User: The target is a YlbF family regulator from Latilactobacillus fuchuensis: MIIDDNLLAIETQLAQLFQTIRQGTVYQCYQTTKQIVADDPALQQQIADFTRLRDRYAAIADYGEAAPGFMQVQTAVLKAKRALDLQPKIQAFKQAKTDLENLWGQISITIADSISTDIQVAAGNPFFEIDRRPHQR

The starting design is a 66-residue minibinder: MSSEEIFEILLEIFQDNEELMEIFEEALDKAEKIAKEYGDDSYGKDILKLLSKLKKMLEKIKKILK

In silico complex, binder last:
Amino acid sequence: MIIDDNLLAIETQLAQLFQTIRQGTVYQCYQTTKQIVADDPALQQQIADFTRLRDRYAAIADYGEAAPGFMQVQTAVLKAKRALDLQPKIQAFKQAKTDLENLWGQISITIADSISTDIQVAAGNPFFEIDRRPHQR
Amino acid sequence: MSSEEIFEILLEIFQDNEELMEIFEEALDKAEKIAKEYGDDSYGKDILKLLSKLKKMLEKIKKILK
Repeated sequence: MIIDDNLLAIETQLAQLFQTIRQGTVYQCYQTTKQIVADDPALQQQIADFTRLRDRYAAIADYGEAAPGFMQVQTAVLKAKRALDLQPKIQAFKQAKTDLENLWGQISITIADSISTDIQVAAGNPFFEIDRRPHQR
Repeated sequence: MSSEEIFEILLEIFQDNEELMEIFEEALDKAEKIAKEYGDDSYGKDILKLLSKLKKMLEKIKKILK
């Protein structure tokens, strides 16, 4: 087996897999819902307001829970986050993002597990040496 | 060219979701660890070459995306 030919075949299959994901409904739904959120100016203002609160909380969290007003800032951040999470456009985007991350994670783990299994099978059985494989054909 | 196609597709997928890149990189690290530990045959060497190529692509993507 020529090493360059085998590697090229694997790379071709990976390119086809990633192209299929890019064209698939899960990735497209993620892009669509992301754009719907990006195109809503009132929602973008709400996101910006939340981001400022989150950054304020992060700044005082460096001083610990004893910082003056810590509980009030923490409560404000949590209330703003909940208000955002109740927005239907945000819910749709977060679900689509979760669906994409789950699909991509499943594919990534499957690729790694397939590689690990093939290597361990070859290493664990000396009867699967290369010269034994050509003889089977 | 398959490597150029993979790079362009991965750049598009990762450009606004670094979590996907982190997930993929962690999977590549796992596969590389196994390939280094067990893969002293021609198959394992082929896999190490593939993983090196993919990791180089990810480093280029990181530089583009900052």

What does the site look like?

Reply: It is a helical surface where hydrophobic target residues, including Phe18, Trp104 and Ile119, lie among charged ones such as Glu11, Arg22, Glu101 and Asp118. The binder meets it with three helices and their connecting loops. All structures and binding effects here are computed predictions, not laboratory measurements.

User: Consider Glu18 to Pro in the binder for the first round. Does it raise, lower, or preserve binding?

Reply: It raises predicted binding, and the variant becomes the current lead. Neither residue, at the start of helix 2, steadily touches the target. Nearby, binder Asn17 gains hydrogen bonds to target Tyr30 and Lys97, while binder Asp16 loses contacts with Tyr30 and Lys34. Proline may reposition the preceding loop by restricting the backbone.

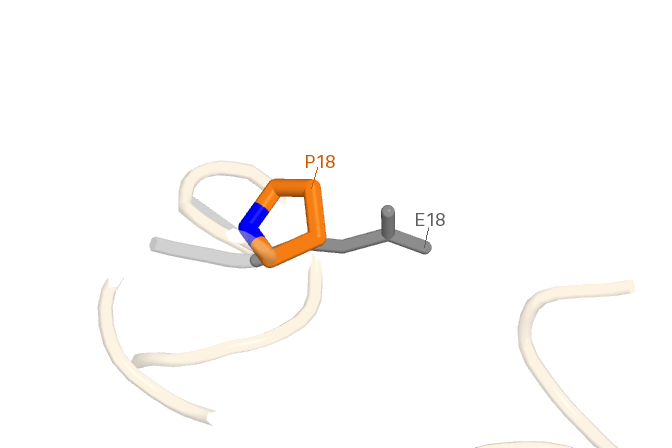
Glu18 to Pro, with the old side chain gray and the new orange; target residues, otherwise blue, are too distant to appear. Only one of the repeated predictions is pictured each time, with dashes for its possible hydrogen bonds; the text goes by what most predictions agree on, which may be fewer bonds.

User: Does the Glu5 to Asp variant outperform the current lead?

Reply: No, it is predicted to underperform. Glu5 in helix 1 grazes target Ala15 and Gln19, which the shorter aspartate apparently cannot reach. Binder Ser3 also loses its hydrogen bond to target Glu11.

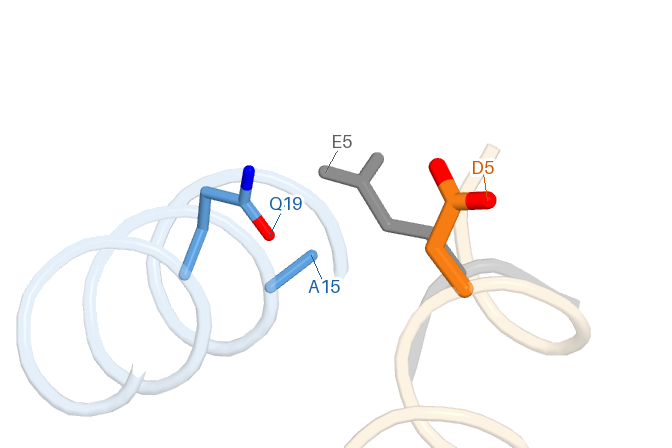
Glu5 to Asp beside target Ala15 and Gln19.

User: Up, down, or flat: how do Ile9 to Leu, Ile23 to Asn and Ile34 to Tyr together affect binding?

Reply: Down, in the prediction. In helix 1, Leu9 keeps target Phe18 and Arg22 but trades Gln19 for Tyr27. In helix 2, Tyr34 still meets target Ser116, while Asn23 gives up target Trp104. Losing that hydrophobic cover could matter, but no change is tested alone.

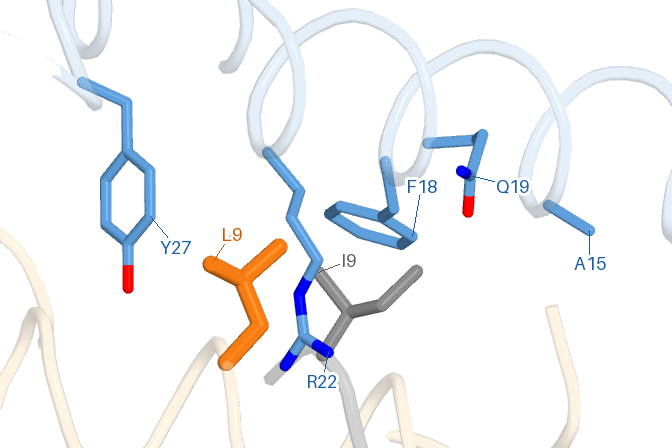
Ile9 to Leu among target Phe18, Gln19, Arg22 and Tyr27.

User: Is combining Phe24 to Thr, Ile47 to Val and Lys53 to Arg harmful or helpful?

Reply: Very harmful, apparently: no reliable bound arrangement is predicted. In the current lead, Phe24 of helix 2 rests against target Phe18 and Trp104. From helix 3, Ile47 touches target Ile119 and Lys53 pairs with target Glu11. Removing the aromatic ring is a plausible cause, though the others may contribute.

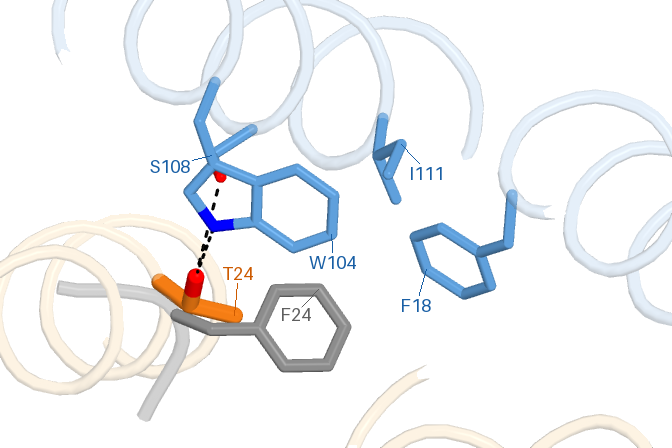
Phe24 to Thr near target Phe18, Trp104, Ser108 and Ile111.

User: Is the Ile9 to Pro variant a stronger binder than the current lead, or a weaker one?

Reply: A far weaker one, as modelled. Ile9 lies against target Phe18, Gln19 and Arg22, whereas the variant cannot be placed with confidence. Proline lacks a backbone amide hydrogen and probably disrupts the middle of helix 1.

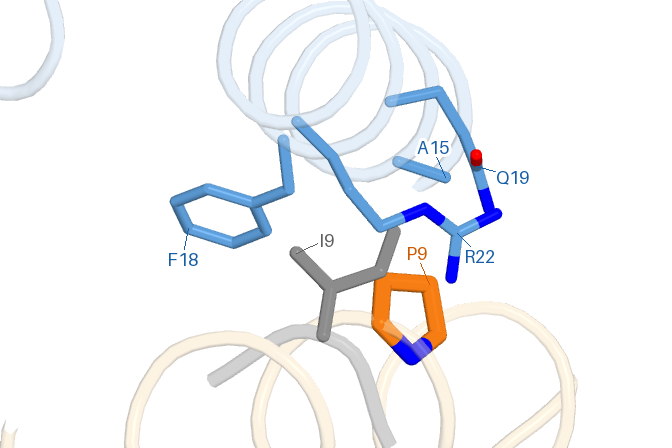
Ile9 to Pro beside target Phe18, Gln19 and Arg22.

User: Consider Tyr43 to Asn. Does it raise, lower, or preserve binding?

Reply: It sharply lowers predicted binding. Tyr43 in helix 3 hydrogen-bonds to target Asp118 and nestles against Ile119 and Ala122. With asparagine the binder's placement becomes uncertain, suggesting that a small polar group cannot replace the ring.

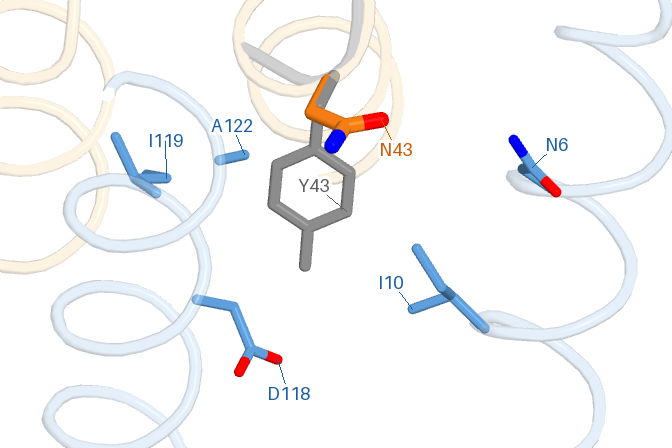
Tyr43 to Asn, overlaid on the earlier design's pose, near target Asp118, Ile119 and Ala122.

User: Does the Met21 to Ile variant outperform the current lead?

Reply: Yes, by a wide predicted margin, so the change is kept alongside Pro18. Neither side chain at this helix 2 position makes lasting target contact. Binder Tyr38 and Asp46 gain contacts with target Ala123 and Leu7, respectively, while binder Ile13 leaves target Trp104. Those shifts hardly explain the gain; better packing within the binder is one possibility.

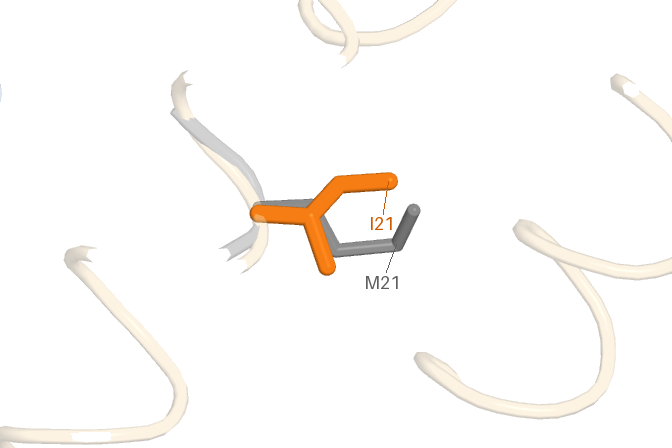
Met21 to Ile, with no target residue close enough to draw.

User: Up, down, or flat: how does Tyr43 to Glu affect binding?

Reply: Far down, the prediction says. Glutamate touches target Ala122 but loses tyrosine's contacts with Asp118 and Ile119. It removes the ring and brings negative charge toward an aspartate, both probably unfavorable.

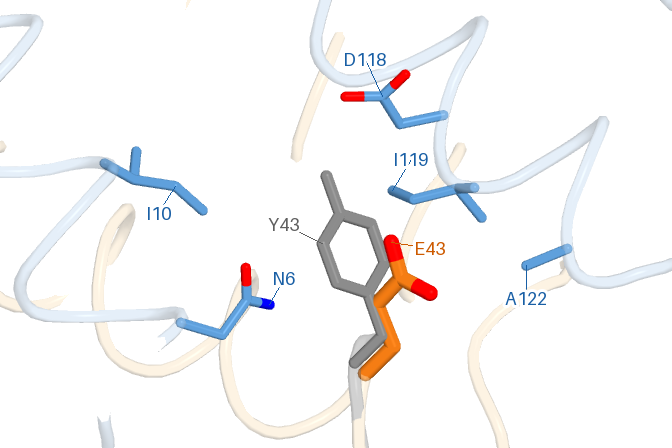
Tyr43 to Glu near target Asp118, Ile119 and Ala122.

User: Is combining Glu5 to Asp, Ile13 to Val and Leu20 to Met harmful or helpful?

Reply: Very harmful, by prediction, with no dependable complex emerging. In the current lead, Glu5 touches target Ala15, Ile13 meets target Tyr27, and Leu20 in helix 2 fits against target Leu100, Glu101 and Trp104. Asp5 is unfavorable even alone, and the other changes may loosen hydrophobic packing.

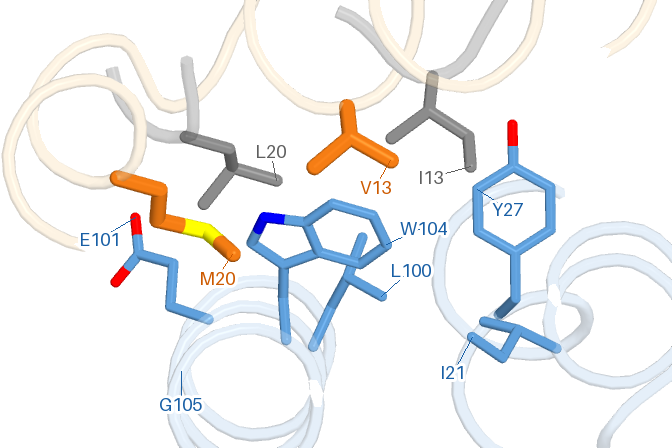
Leu20 to Met and Ile13 to Val among target Tyr27, Leu100, Glu101 and Trp104.

User: Do Ser2 to Val, Ala27 to Pro and Tyr43 to Glu make a stronger binder or a weaker one?

Reply: A weaker one, as computed. Val2 trades a hydrogen bond to target Thr12 for contact with Leu8. Pro27 keeps target Ser108 and adds Ile109. Glu43 sits near target Asp118, where repulsion is likely. The contacts do not explain why the loss is milder than with Glu43 alone.

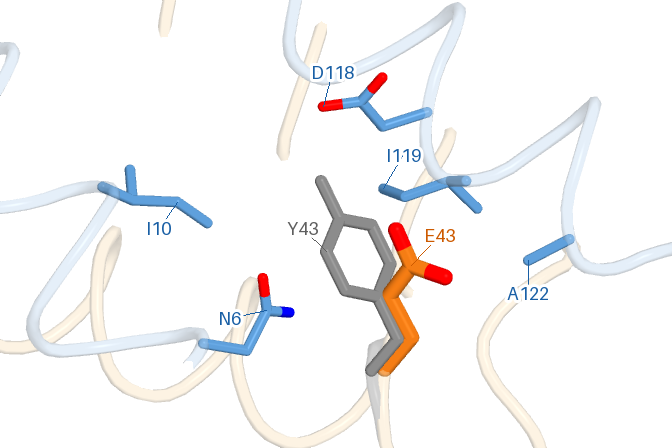
Tyr43 to Glu with target Asn6, Ile10, Asp118, Ile119 and Ala122.

User: Consider Leu20 to Arg. Does it raise, lower, or preserve binding?

Reply: It greatly lowers expected binding, leaving no trustworthy placement. Leucine covers target Leu100 and Trp104. A long, charged side chain presumably suits that patch poorly, even with target Glu101 nearby.

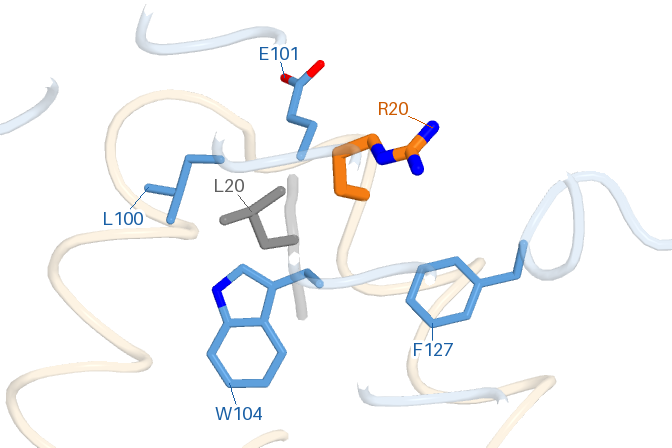
Leu20 to Arg beside target Leu100, Glu101 and Trp104.

User: Does the Ala27 to Glu variant outperform the current lead?

Reply: No, they are predicted to perform alike, so alanine stays. Glutamate, in helix 2, keeps target Ser108 and reaches Ile109, while contacts elsewhere with target Leu7, Ile119 and Ala123 drop away. The position seems to have spare room.

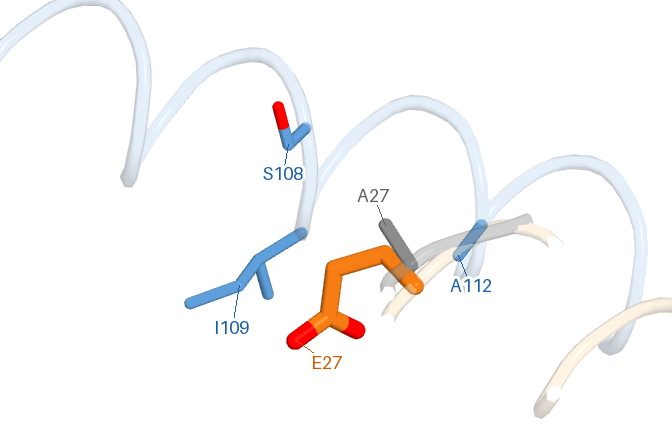
Ala27 to Glu near target Ser108, Ile109 and Ala112.

User: Up, down, or flat: what about Asn17 to His, Glu19 to Arg and Tyr43 to His?

Reply: Steeply down, in the prediction. His17 hydrogen-bonds to target Glu101 instead of Tyr30 and Lys97, and Arg19 forfeits a salt bridge to target Lys97. His43 still touches target Asp118 but loses that hydrogen bond and the Ile119 contact. This fits a preference for tyrosine, although the round cannot separate the changes.

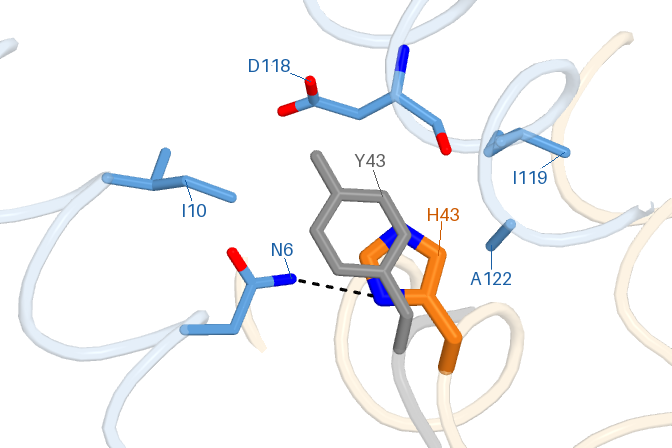
Tyr43 to His near target Asp118, Ile119 and Ala122.

User: Is Ser2 to Val alone harmful or helpful?

Reply: Neither, apparently: predicted binding is about the same, and serine stays. At the tip of helix 1, valine keeps contact with target Glu11 but loses the hydrogen bond to Thr12, which therefore seems dispensable.

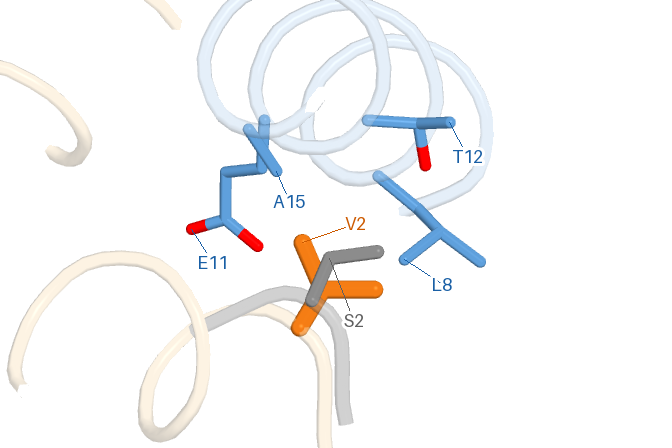
Ser2 to Val beside target Leu8, Glu11 and Thr12.

User: Do Leu20 to Ala, Gly39 to Ser and Asp46 to Glu make a stronger binder or a weaker one?

Reply: A much weaker one is predicted, without a convincing bound structure. In the current lead, the loop residue Gly39 brushes target Ile119, and Asp46 touches target Leu7 near the like-charged Asp4. Alanine would remove most of Leu20's surface against target Leu100 and Trp104, a likely but unproven cause.

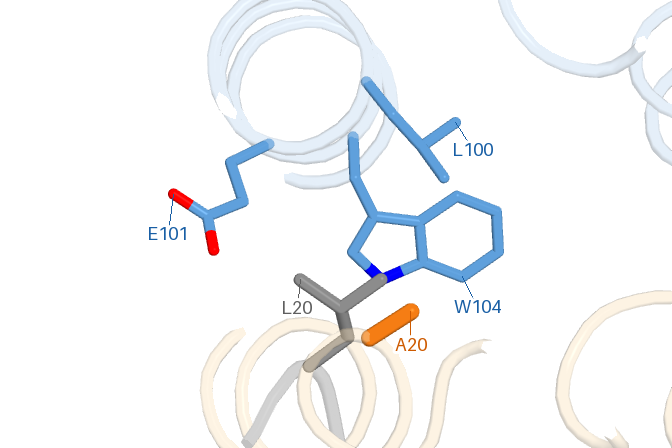
Leu20 to Ala beside target Leu100, Glu101 and Trp104.

User: Consider Glu19 to Arg, Ile34 to Val and Gly44 to Ala. Do they raise, lower, or preserve binding?

Reply: They raise predicted binding, and all three join the current lead. Arg19 gives up the salt bridge to target Lys97 but removes a negative charge beside target Glu101, to which binder Asn17 shifts its hydrogen bonding. Val34 retains target Ser116 and Ile119 while releasing Gln120. Ala44 lightly touches target Ile119 and may steady helix 3, since alanine favors helices more than glycine does. The credit belongs to the set.

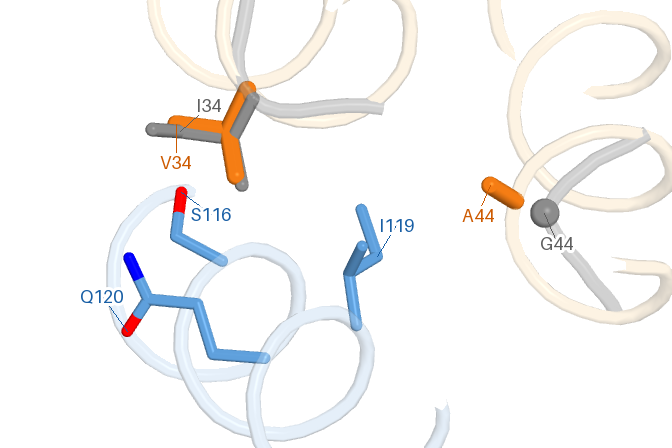
Ile34 to Val and Gly44 to Ala near target Ser116, Ile119 and Gln120.

User: Does the Leu50 to Arg variant outperform the current lead?

Reply: No, it is predicted to underperform badly. Leu50 in helix 3 lies against target Ile10 and Glu11, and the variant finds no well-defined position. Burying a charge there probably costs more than pairing with that glutamate could return.

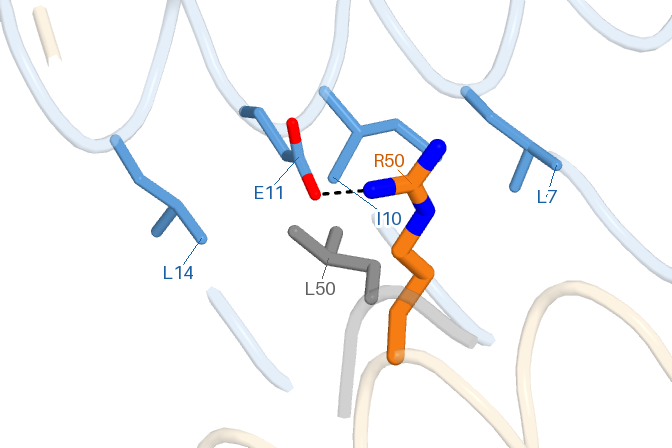
Leu50 to Arg among target Leu7, Ile10, Glu11 and Leu14.

User: Up, down, or flat: how do Ser2 to Val, Ala27 to Glu and Asp46 to Ile affect binding?

Reply: Flat, as modelled, so none is kept. Val2 swaps target Thr12 for Leu8, Glu27 adds target Ile109, and Ile46 settles against target Ile3, Asn6 and Leu7, where aspartate only skims the latter two. Binder Leu50, however, loses target Ile10. Added contacts need not improve a design.

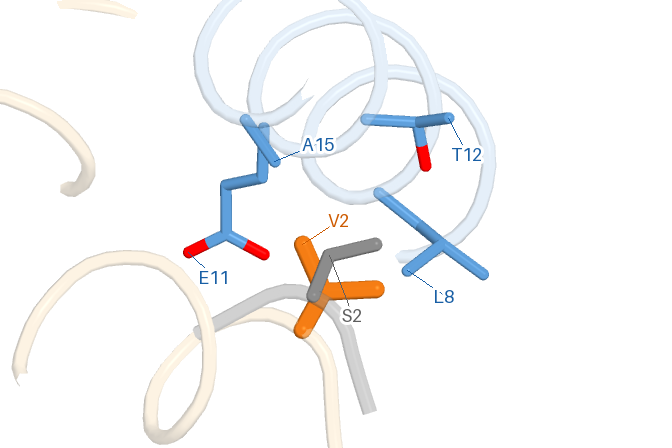
Ser2 to Val with target Leu8, Glu11, Thr12 and Ala15.

User: Which design is best overall?

Reply: The one carrying Glu18 to Pro, Glu19 to Arg, Met21 to Ile, Ile34 to Val and Gly44 to Ala, which is predicted to bind far better than the start: MSSEEIFEILLEIFQDNPRLIEIFEEALDKAEKVAKEYGDDSYAKDILKLLSKLKKMLEKIKKILK

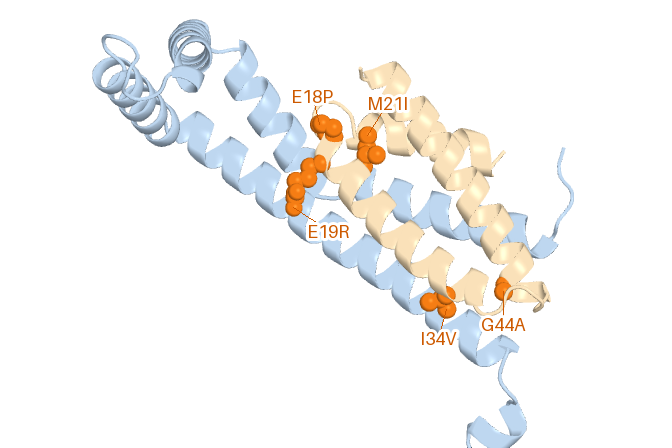
The final complex, with the target pale blue, the binder pale orange and the changed side chains as orange spheres.

User: What does this target want from a binder?

Reply: The predictions favor a hydrophobic center, with binder Ile6, Ile9, Leu10, Phe14, Leu20, Ile23 and Phe24 covering target Phe18 and Trp104. Helix 3 adds Leu50 against target Ile10, and Tyr43 against target Asp118 and Ile119. Single changes support isoleucine at binder position 9, leucine at 20 and 50, and tyrosine at 43; the rest is inferred from contacts or combined changes. Around the edge, binder Glu12, Asp16 and Lys53 complement the charges of target Arg22, Lys34 and Glu11, respectively.

Binder positions 2 and 27 tolerate valine and glutamate, respectively, while the predicted gains come at or beyond the interface's margins, possibly by shaping the binder itself. The predictions favor keeping the center intact and avoiding proline in the middle of helix 1, arginine at 20 or 50, a shorter acid at 5, and smaller polar or acidic replacements for Tyr43.